Scientist: How does a nanobody grip a patch where acidic loops lie beside exposed strands and a few hydrophobic side chains? Burying those carboxylates costs them their water. That is the problem on this type II toxin-antitoxin system RelE/ParE family toxin from Sphingobacteriaceae.

The target is: MELKIKYSRIAFRDLKDIYQFISRDSVRYAKKEIDDIRYAIKKLRLHPYRGKVFEYSDDEFTRELVFKNYRIIYDIADNKTIIILTIHHHSRSLGRNSAIDI

The starting nanobody is: QVQLQESGGGLVQAGGSLRLSCAASGSSISNDRAGWYRQAPGKEREFVAAINAGGSTNYADSVKGRFTISRDNAKNTVYLQMNSLKPEDTAVYYCAVKGPDAIGKDYWGQGTQVTVSS

Predicted complex (target, then binder):
């Protein structure tokens, strides 16, 4: 049984920010990058515990998935639902042109 | 607003059992994760057990196999069954209803004393 993915308000904002930053240079590449991130997240529907326990999680339900230069922090809310909490560019600003450094 | 009230603490001999209860009022907690934490004198509060809304559980290594967290959503209550108690389990036990780390809000009970004599 696949879990449902929900995005927090913060995670929606993070995706929008990533899209807007990259789209200044290429709308096509921005769309592909967002699609790739969302696909990596969708795989959690079958494997919710694949991400490691988030370092500051006391109860081990908050997880971290690394994809490219992104850290995706998510919560296994119940047997049916994963909540994507935030999507961070790995310790770098979006201005480091990771999209250009193919 | 959620208010939490623990009960079931007390004095027990090593090897004995206790069941702690955490009754929630003000709002339903059926869609929330809940947990038990404990604090011994002179030590930091530590994680004991957690249960998410779907019933999945996690335990600290020190209590695995001895403690069981459960919930009864009809009674808006969370339980901690403590078996094979040891003197090192002596602490004030706190119930918490916790949101996700980045966006959740935490509610805590006042605590209940558990004392395990040798």
């Amino acid at each position: 049984m696949e879990l449902k993915i929900k995005y927090s308000r913060i995670a929606f904002r993070d995706l929008k920010d990533i899209y807007q930053f990259i789209s200044r240079d290429s709308v096509r590449y921005a769309k592909k990058e967002i699609d790739d991130i969302r696909y990596a997240i969708k795989k959690l529907r079958l494997h919710p515990y694949r991400g490691k326990v988030f370092e500051y999680s006391d109860d081990e339900f908050t997880r971290e998935l690394v994809f490219k230069n992104y850290r995706i922090i998510y919560d296994i809310a119940d047997n049916k639902t994963i909540i994507i909490l935030t999507i961070h560019h790995h310790s770098r600003s979006l201005g480091r042109n990771s999209a250009i450094d193919i | 607003q959620v208010q939490l009230q623990e009960s079931g603490g007390g004095l027990v001999q090593a090897g004995g059992s206790l069941r702690l209860s955490c009754a929630a009022s003000g709002s339903s907690i059926s869609n929330d994760r809940a947990g038990w934490y404990r604090q011994a004198p002179g030590k930091e509060r530590e994680f004991v057990a957690a249960i998410n809304a779907g019933g999945s559980t996690n335990y600290a290594d020190s209590v695995k196999g001895r403690f069981t967290i459960s919930r009864d959503n009809a009674k808006n209550t969370v339980y901690l069954q403590m078996n094979s108690l040891k003197p090192e389990d002596t602490a004030v036990y706190y119930c918490a209803v916790k949101g996700p780390d980045a966006i959740g809000k935490d509610y805590w009970g006042q605590g209940t004393q558990v004392t395990v004599s040798s």

Colleague: The structures and verdicts here are all computed, not measured. Numbering is sequential along each chain, not an antibody scheme. Each variant is compared with the template, the best design so far.

Scientist: What comes of mutating the binder's N to H at position 58, D to E at 101 and A to M at 102?

Colleague: Predicted binding is weaker. In CDR2, N58 hydrogen-bonds to the backbone of target D59 and lies against F61, while the other two, in CDR3, only graze the target. The variant has no reliable placement, so the cause is unclear.

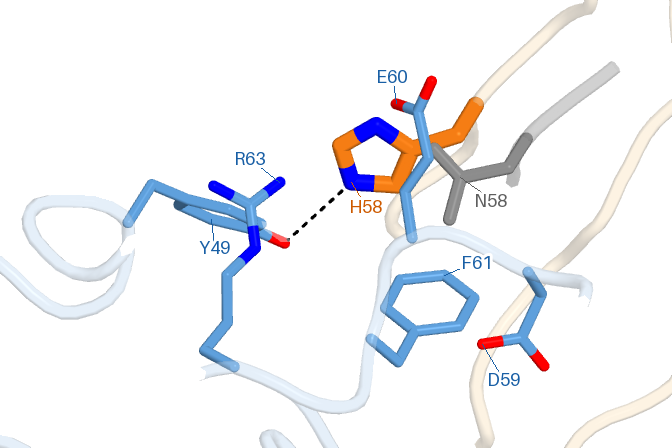
Binder N58H near target D59, E60 and F61, with the old side chain gray, the new one orange and target residues blue. In every panel, a dashed line is a polar contact in that particular model; the text goes by what most predictions agree on, which may be fewer bonds.

Scientist: And I to F at position 51, A to M at 53 and D to E at 101?

Colleague: That is a poorer predicted binder. A53 makes a backbone-to-backbone hydrogen bond with target A77, and I51 brushes target F61. Extra bulk might disturb CDR2, but the new pose is too uncertain to tell.

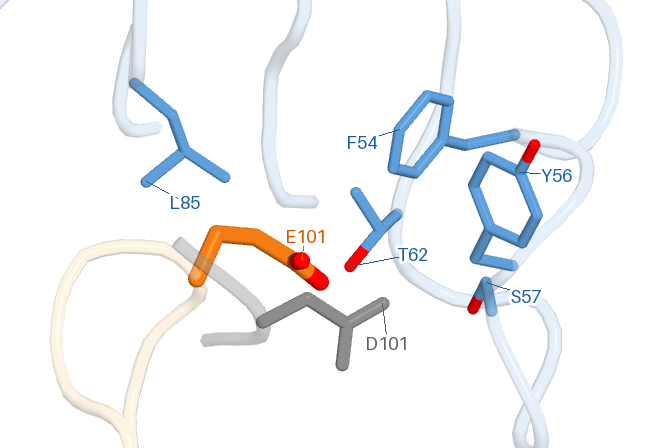
Binder D101E, overlaid on the template's pose, near target Y56, S57 and T62.

Scientist: What about R to I at position 33, S to R at 56 and A to S at 102?

Colleague: Together they are predicted to impair binding. R33, in CDR1, forms salt bridges with target D59 and D75, which isoleucine cannot do; the other positions are peripheral. With no dependable pose, I cannot blame any single mutation.

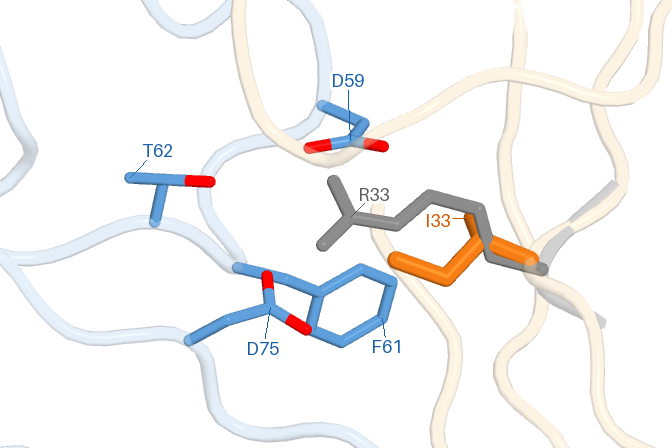
Binder R33I, overlaid on the template's pose, near target D59, F61 and D75.

Scientist: Suppose N goes to S at position 58, and K to Y at 105?

Colleague: Predicted affinity is much higher, and this becomes the template. S58 gives up the asparagine's hydrogen bond but nestles against target D59, E60 and F61, while Y105 in CDR3 just reaches D59. The binder shifts: its K98 switches salt bridges from target D58 to D75, its framework Y37 hydrogen-bonds to target D58, and its D101 meets target S8. That reseating may explain the gain, though neither mutation is isolated.

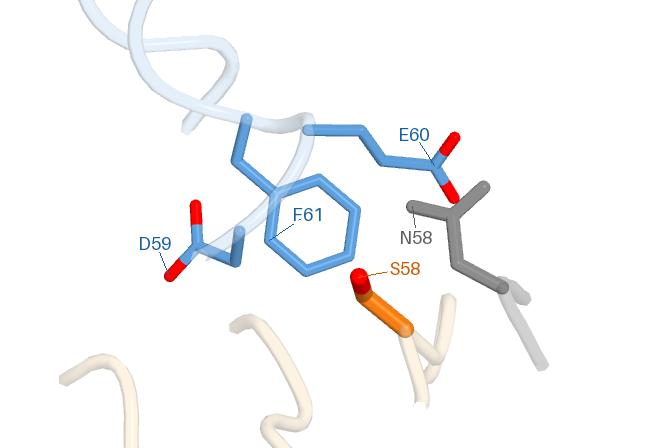
Binder N58S near target D59, E60 and F61.

Scientist: How does R to I at position 33 fare alone?

Colleague: It is predicted to be harmless, with no gain, so the template stays. The arginine's salt bridges and its hydrogen bond to target T62 disappear, but isoleucine rests against target F61, D75 and A77. Binder K98 picks up D59 and T62, which plausibly compensates.

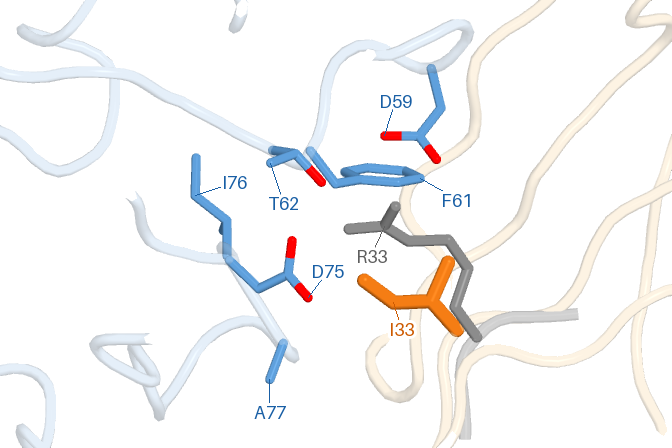
Binder R33I near target D59, F61, T62, D75 and A77.

Scientist: What of S back to N at position 58, with P to L at 100 and G to S at 104?

Colleague: Predicted binding is essentially unchanged, and the template stands. N58 keeps the serine's neighbours and hydrogen-bonds to the backbone of target E60. In CDR3, L100 leans on target I83, and S104 makes no lasting contact. So serine at 58 seems not to be essential.

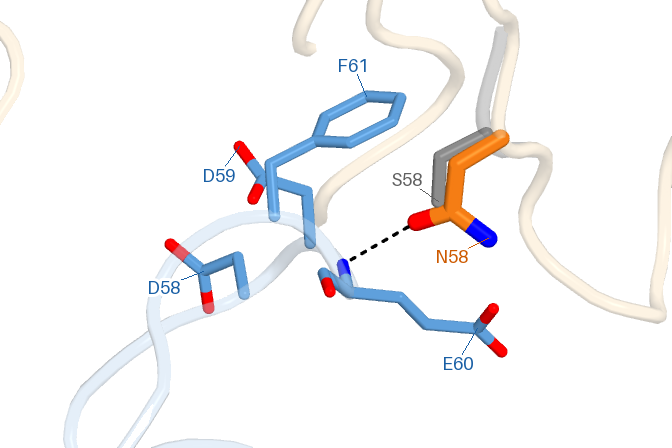
Binder S58N near target D59, E60 and F61.

Scientist: And R to D at position 33, with D to T at 101?

Colleague: Predicted binding is far weaker. No trustworthy pose emerges, but aspartate would put negative charge where R33 pairs with target D59 and D75, so repulsion is a reasonable suspect. Changing D101, which touches target S8, may also contribute.

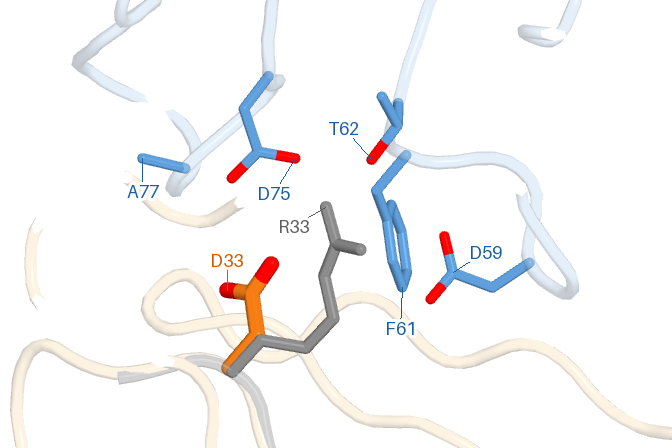
Binder R33D, overlaid on the template's pose, near target D59, T62 and D75.

Scientist: Just A to N at position 53?

Colleague: That is predicted to be harmful. The backbone bond to target A77 survives, and asparagine adds a hydrogen bond to target D78, so the contacts do not explain the loss. An added hydrogen bond need not repay the cost of shedding water.

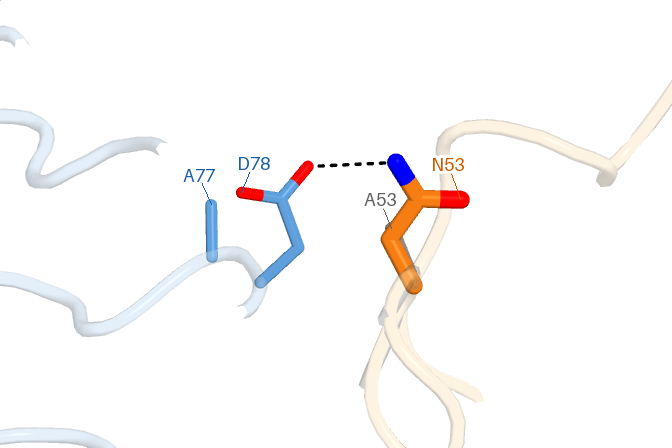
Binder A53N near target A77 and D78.

Scientist: What if CDR3 takes A to F at position 102 and G to L at 104?

Colleague: Predicted affinity is lower. F102 loses the alanine's light touch on target L85, and L104 only skims the target's D101 and I102. The binder's own D101 also leaves target S8. The bulk apparently unsettles the loop without finding a pocket.

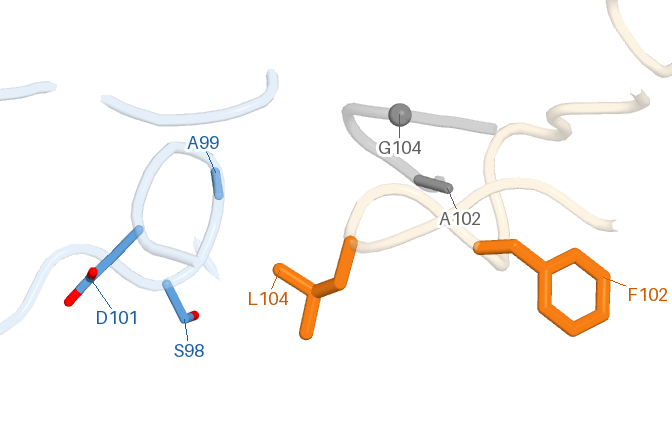
Binder G104L and A102F, with the old binder overlaid on the new pose, near target S98, A99 and D101.

Scientist: And in CDR2, A to M at position 50, A to L at 53 and T to N at 57?

Colleague: They are predicted to impair binding severely, leaving no credible pose. In the template, A50 sits against target D59, A53 pairs with target A77, and T57 is marginal. Larger side chains may not fit so close to the target.

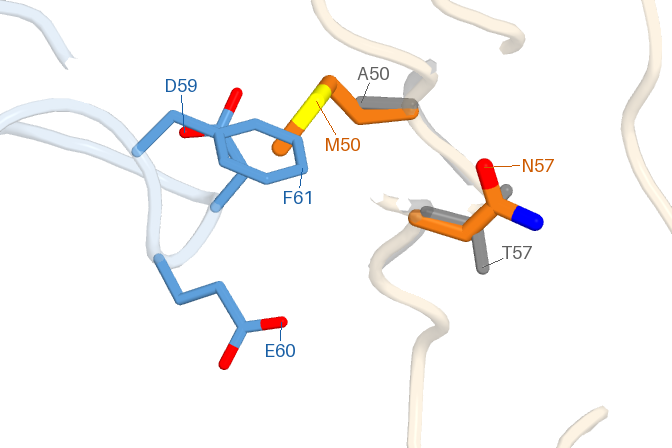
Binder A50M and T57N, overlaid on the template's pose, near target D59, E60 and F61.

Scientist: How about S to Q at position 58 and Y to V at 105?

Colleague: This is a much poorer predicted binder, and its placement is uncertain. Glutamine may be too long for the serine's spot on the target's D59 to F61 loop, while valine removes the aromatic ring near D59. Either could matter.

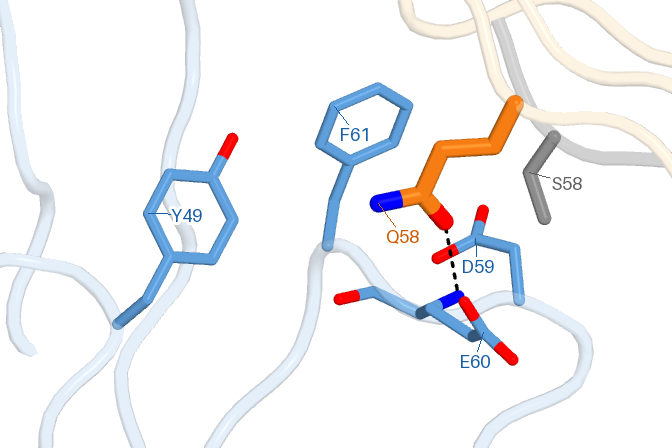
Binder S58Q near target D59, E60 and F61.

Scientist: What happens with A to V at position 53, G to S at 54 and I to G at 103?

Colleague: Predicted affinity falls sharply, with no convincing pose. I103 in CDR3 covers target F54 and L85, a hydrophobic contact glycine cannot supply. The other mutations add bulk beside target A77, so the blame may be shared.

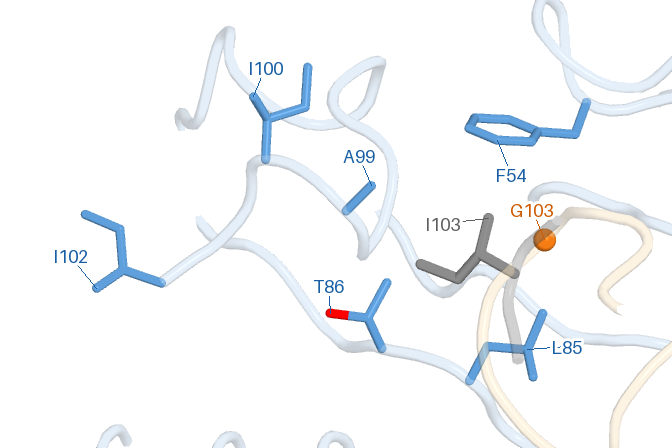
Binder I103G near target F54, L85 and A99.

Scientist: And S to E at position 58 by itself?

Colleague: It is predicted to be very harmful. The new contacts cannot be trusted, but serine lies against target D59 and E60, where a longer, negative side chain would probably be both crowded and repelled.

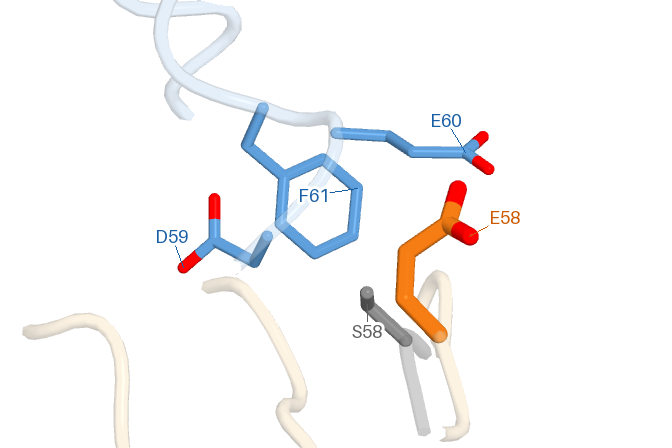
Binder S58E near target D59, E60 and F61.

Scientist: What about I to V at position 51?

Colleague: Predicted binding stays about level, so the template is kept. Isoleucine has no persistent target contact here, and the similar valine merely brushes target F61.

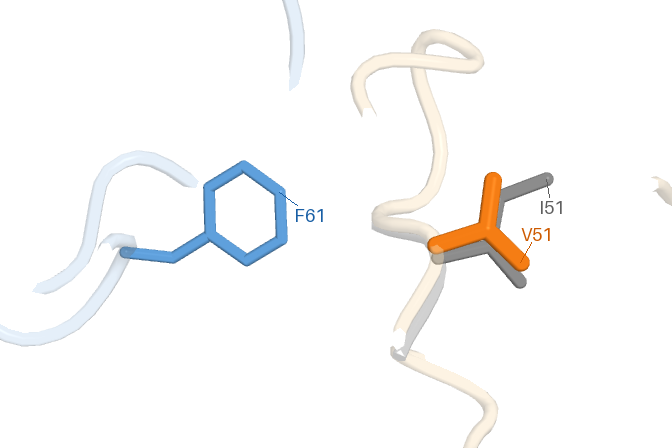
Binder I51V near target F61.

Scientist: And D to E at position 101 alone?

Colleague: It is predicted to improve binding and is carried forward. Glutamate retains the contact with target S8 and adds a hydrogen bond to the backbone of R9, probably thanks to its extra methylene. The earlier variants containing it had other mutations and a different template.

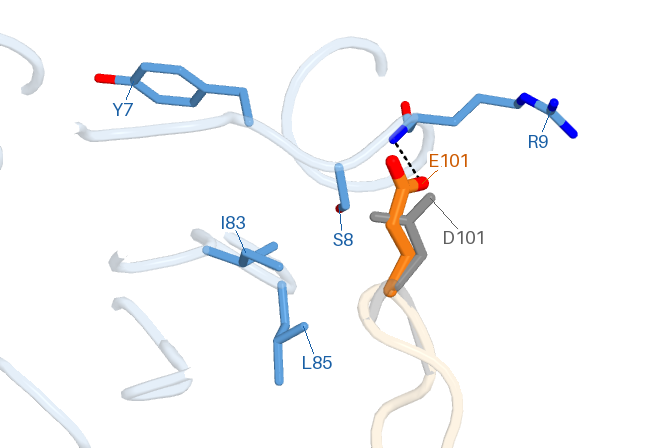
Binder D101E near target S8 and R9.

Scientist: Suppose R goes to F at position 33 and N to W at 52?

Colleague: Predicted binding is much weaker, with no settled pose. Besides losing the arginine's salt bridges, this removes the N52 side chain, which fits against target F61 and A77 and hydrogen-bonds to the backbone of I76. Large rings may overfill that area.

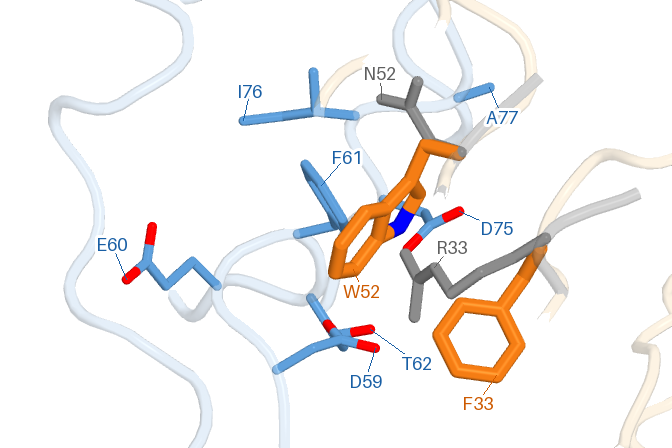
Binder N52W and R33F, overlaid on the template's pose, near target F61, D75, I76 and A77.

Scientist: What of A to L at position 34, Y to F at 105 and D to N at 106?

Colleague: Predicted binding is stronger, making this the new template. Positions 34 and 106 stay clear of the target, and F105 only grazes target D59, to which Y105 hydrogen-bonds in the outgoing template. The contacts do not explain the gain. Better internal packing or less negative charge is conceivable.

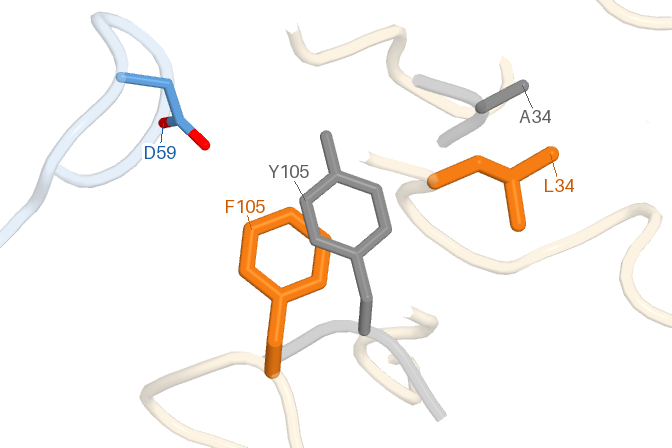
Binder Y105F and A34L with target D59.

Scientist: And R to E at position 33?

Colleague: Predicted affinity is lower. Glutamate still touches target F61 but sits close to the like charges of D59 and D75. Binder K98 moves from D75 to D59 and T62, and A50 loses D59. Since isoleucine is tolerated on an earlier template, repulsion seems to matter more than the missing salt bridges.

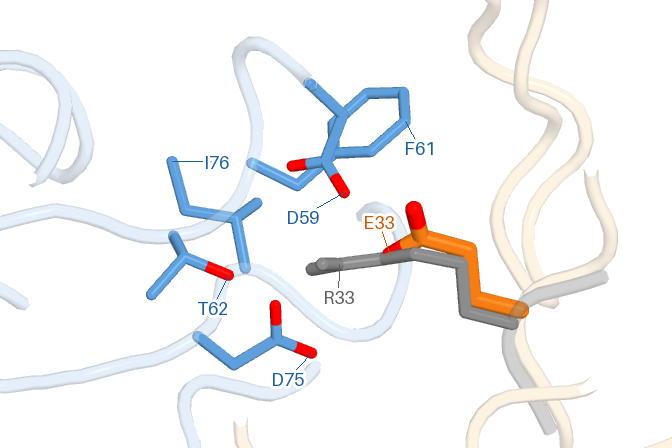
Binder R33E near target D59, F61 and D75.

Scientist: How about A to H at position 50 and E to W at 101?

Colleague: The pair is predicted to impair binding greatly. H50 still contacts target D59, and W101 touches target S8 and I83 but loses the bond to R9. Binder F47 lets go of target D58 and D59, and R33 of T62. New contacts from binder R33, Y37 and I103 apparently do not compensate.

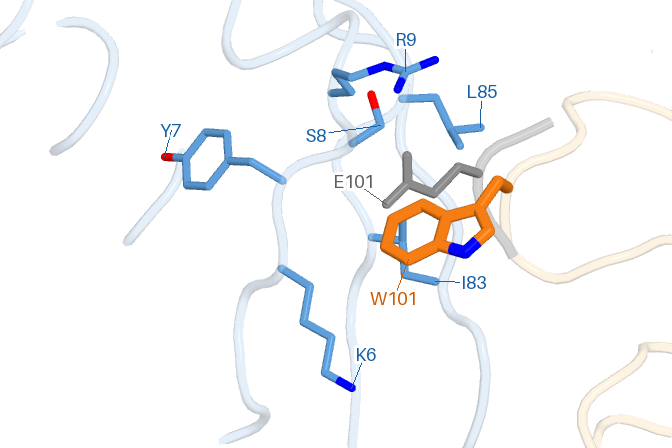
Binder E101W near target S8, R9 and I83.

Scientist: Which design is best overall?

Colleague: The template carrying L34, S58, E101, F105 and N106. It is a far better predicted binder than the start, though its modelled interface is only moderately confident.

Its sequence is: QVQLQESGGGLVQAGGSLRLSCAASGSSISNDRLGWYRQAPGKEREFVAAINAGGSTSYADSVKGRFTISRDNAKNTVYLQMNSLKPEDTAVYYCAVKGPEAIGFNYWGQGTQVTVSS

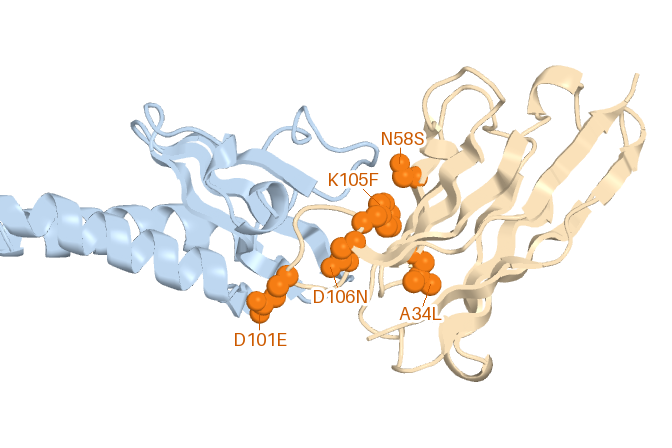
The final complex, with the target pale blue, the binder pale orange and side chains that differ from the start as orange spheres.

Scientist: So what does this target want from a binder?

Colleague: The predictions favor positive charge facing target D59 and D75, supplied by R33 and K98, although isoleucine can serve at 33. Framework Y37 and F47 hold target D58. CDR2 does best with compact residues: alanine at 50, N52 and A53 bonding to the target's backbone at I76 and A77, and serine or asparagine at 58. In CDR3, they favor glutamate at 101 reaching target R9, and the best design keeps hydrophobic I103 against target L85 and an aromatic residue at 105. They argue against acids at 33 or 58 and, less surely because most such mutations come in groups, against extra bulk at 50, 52 and 53.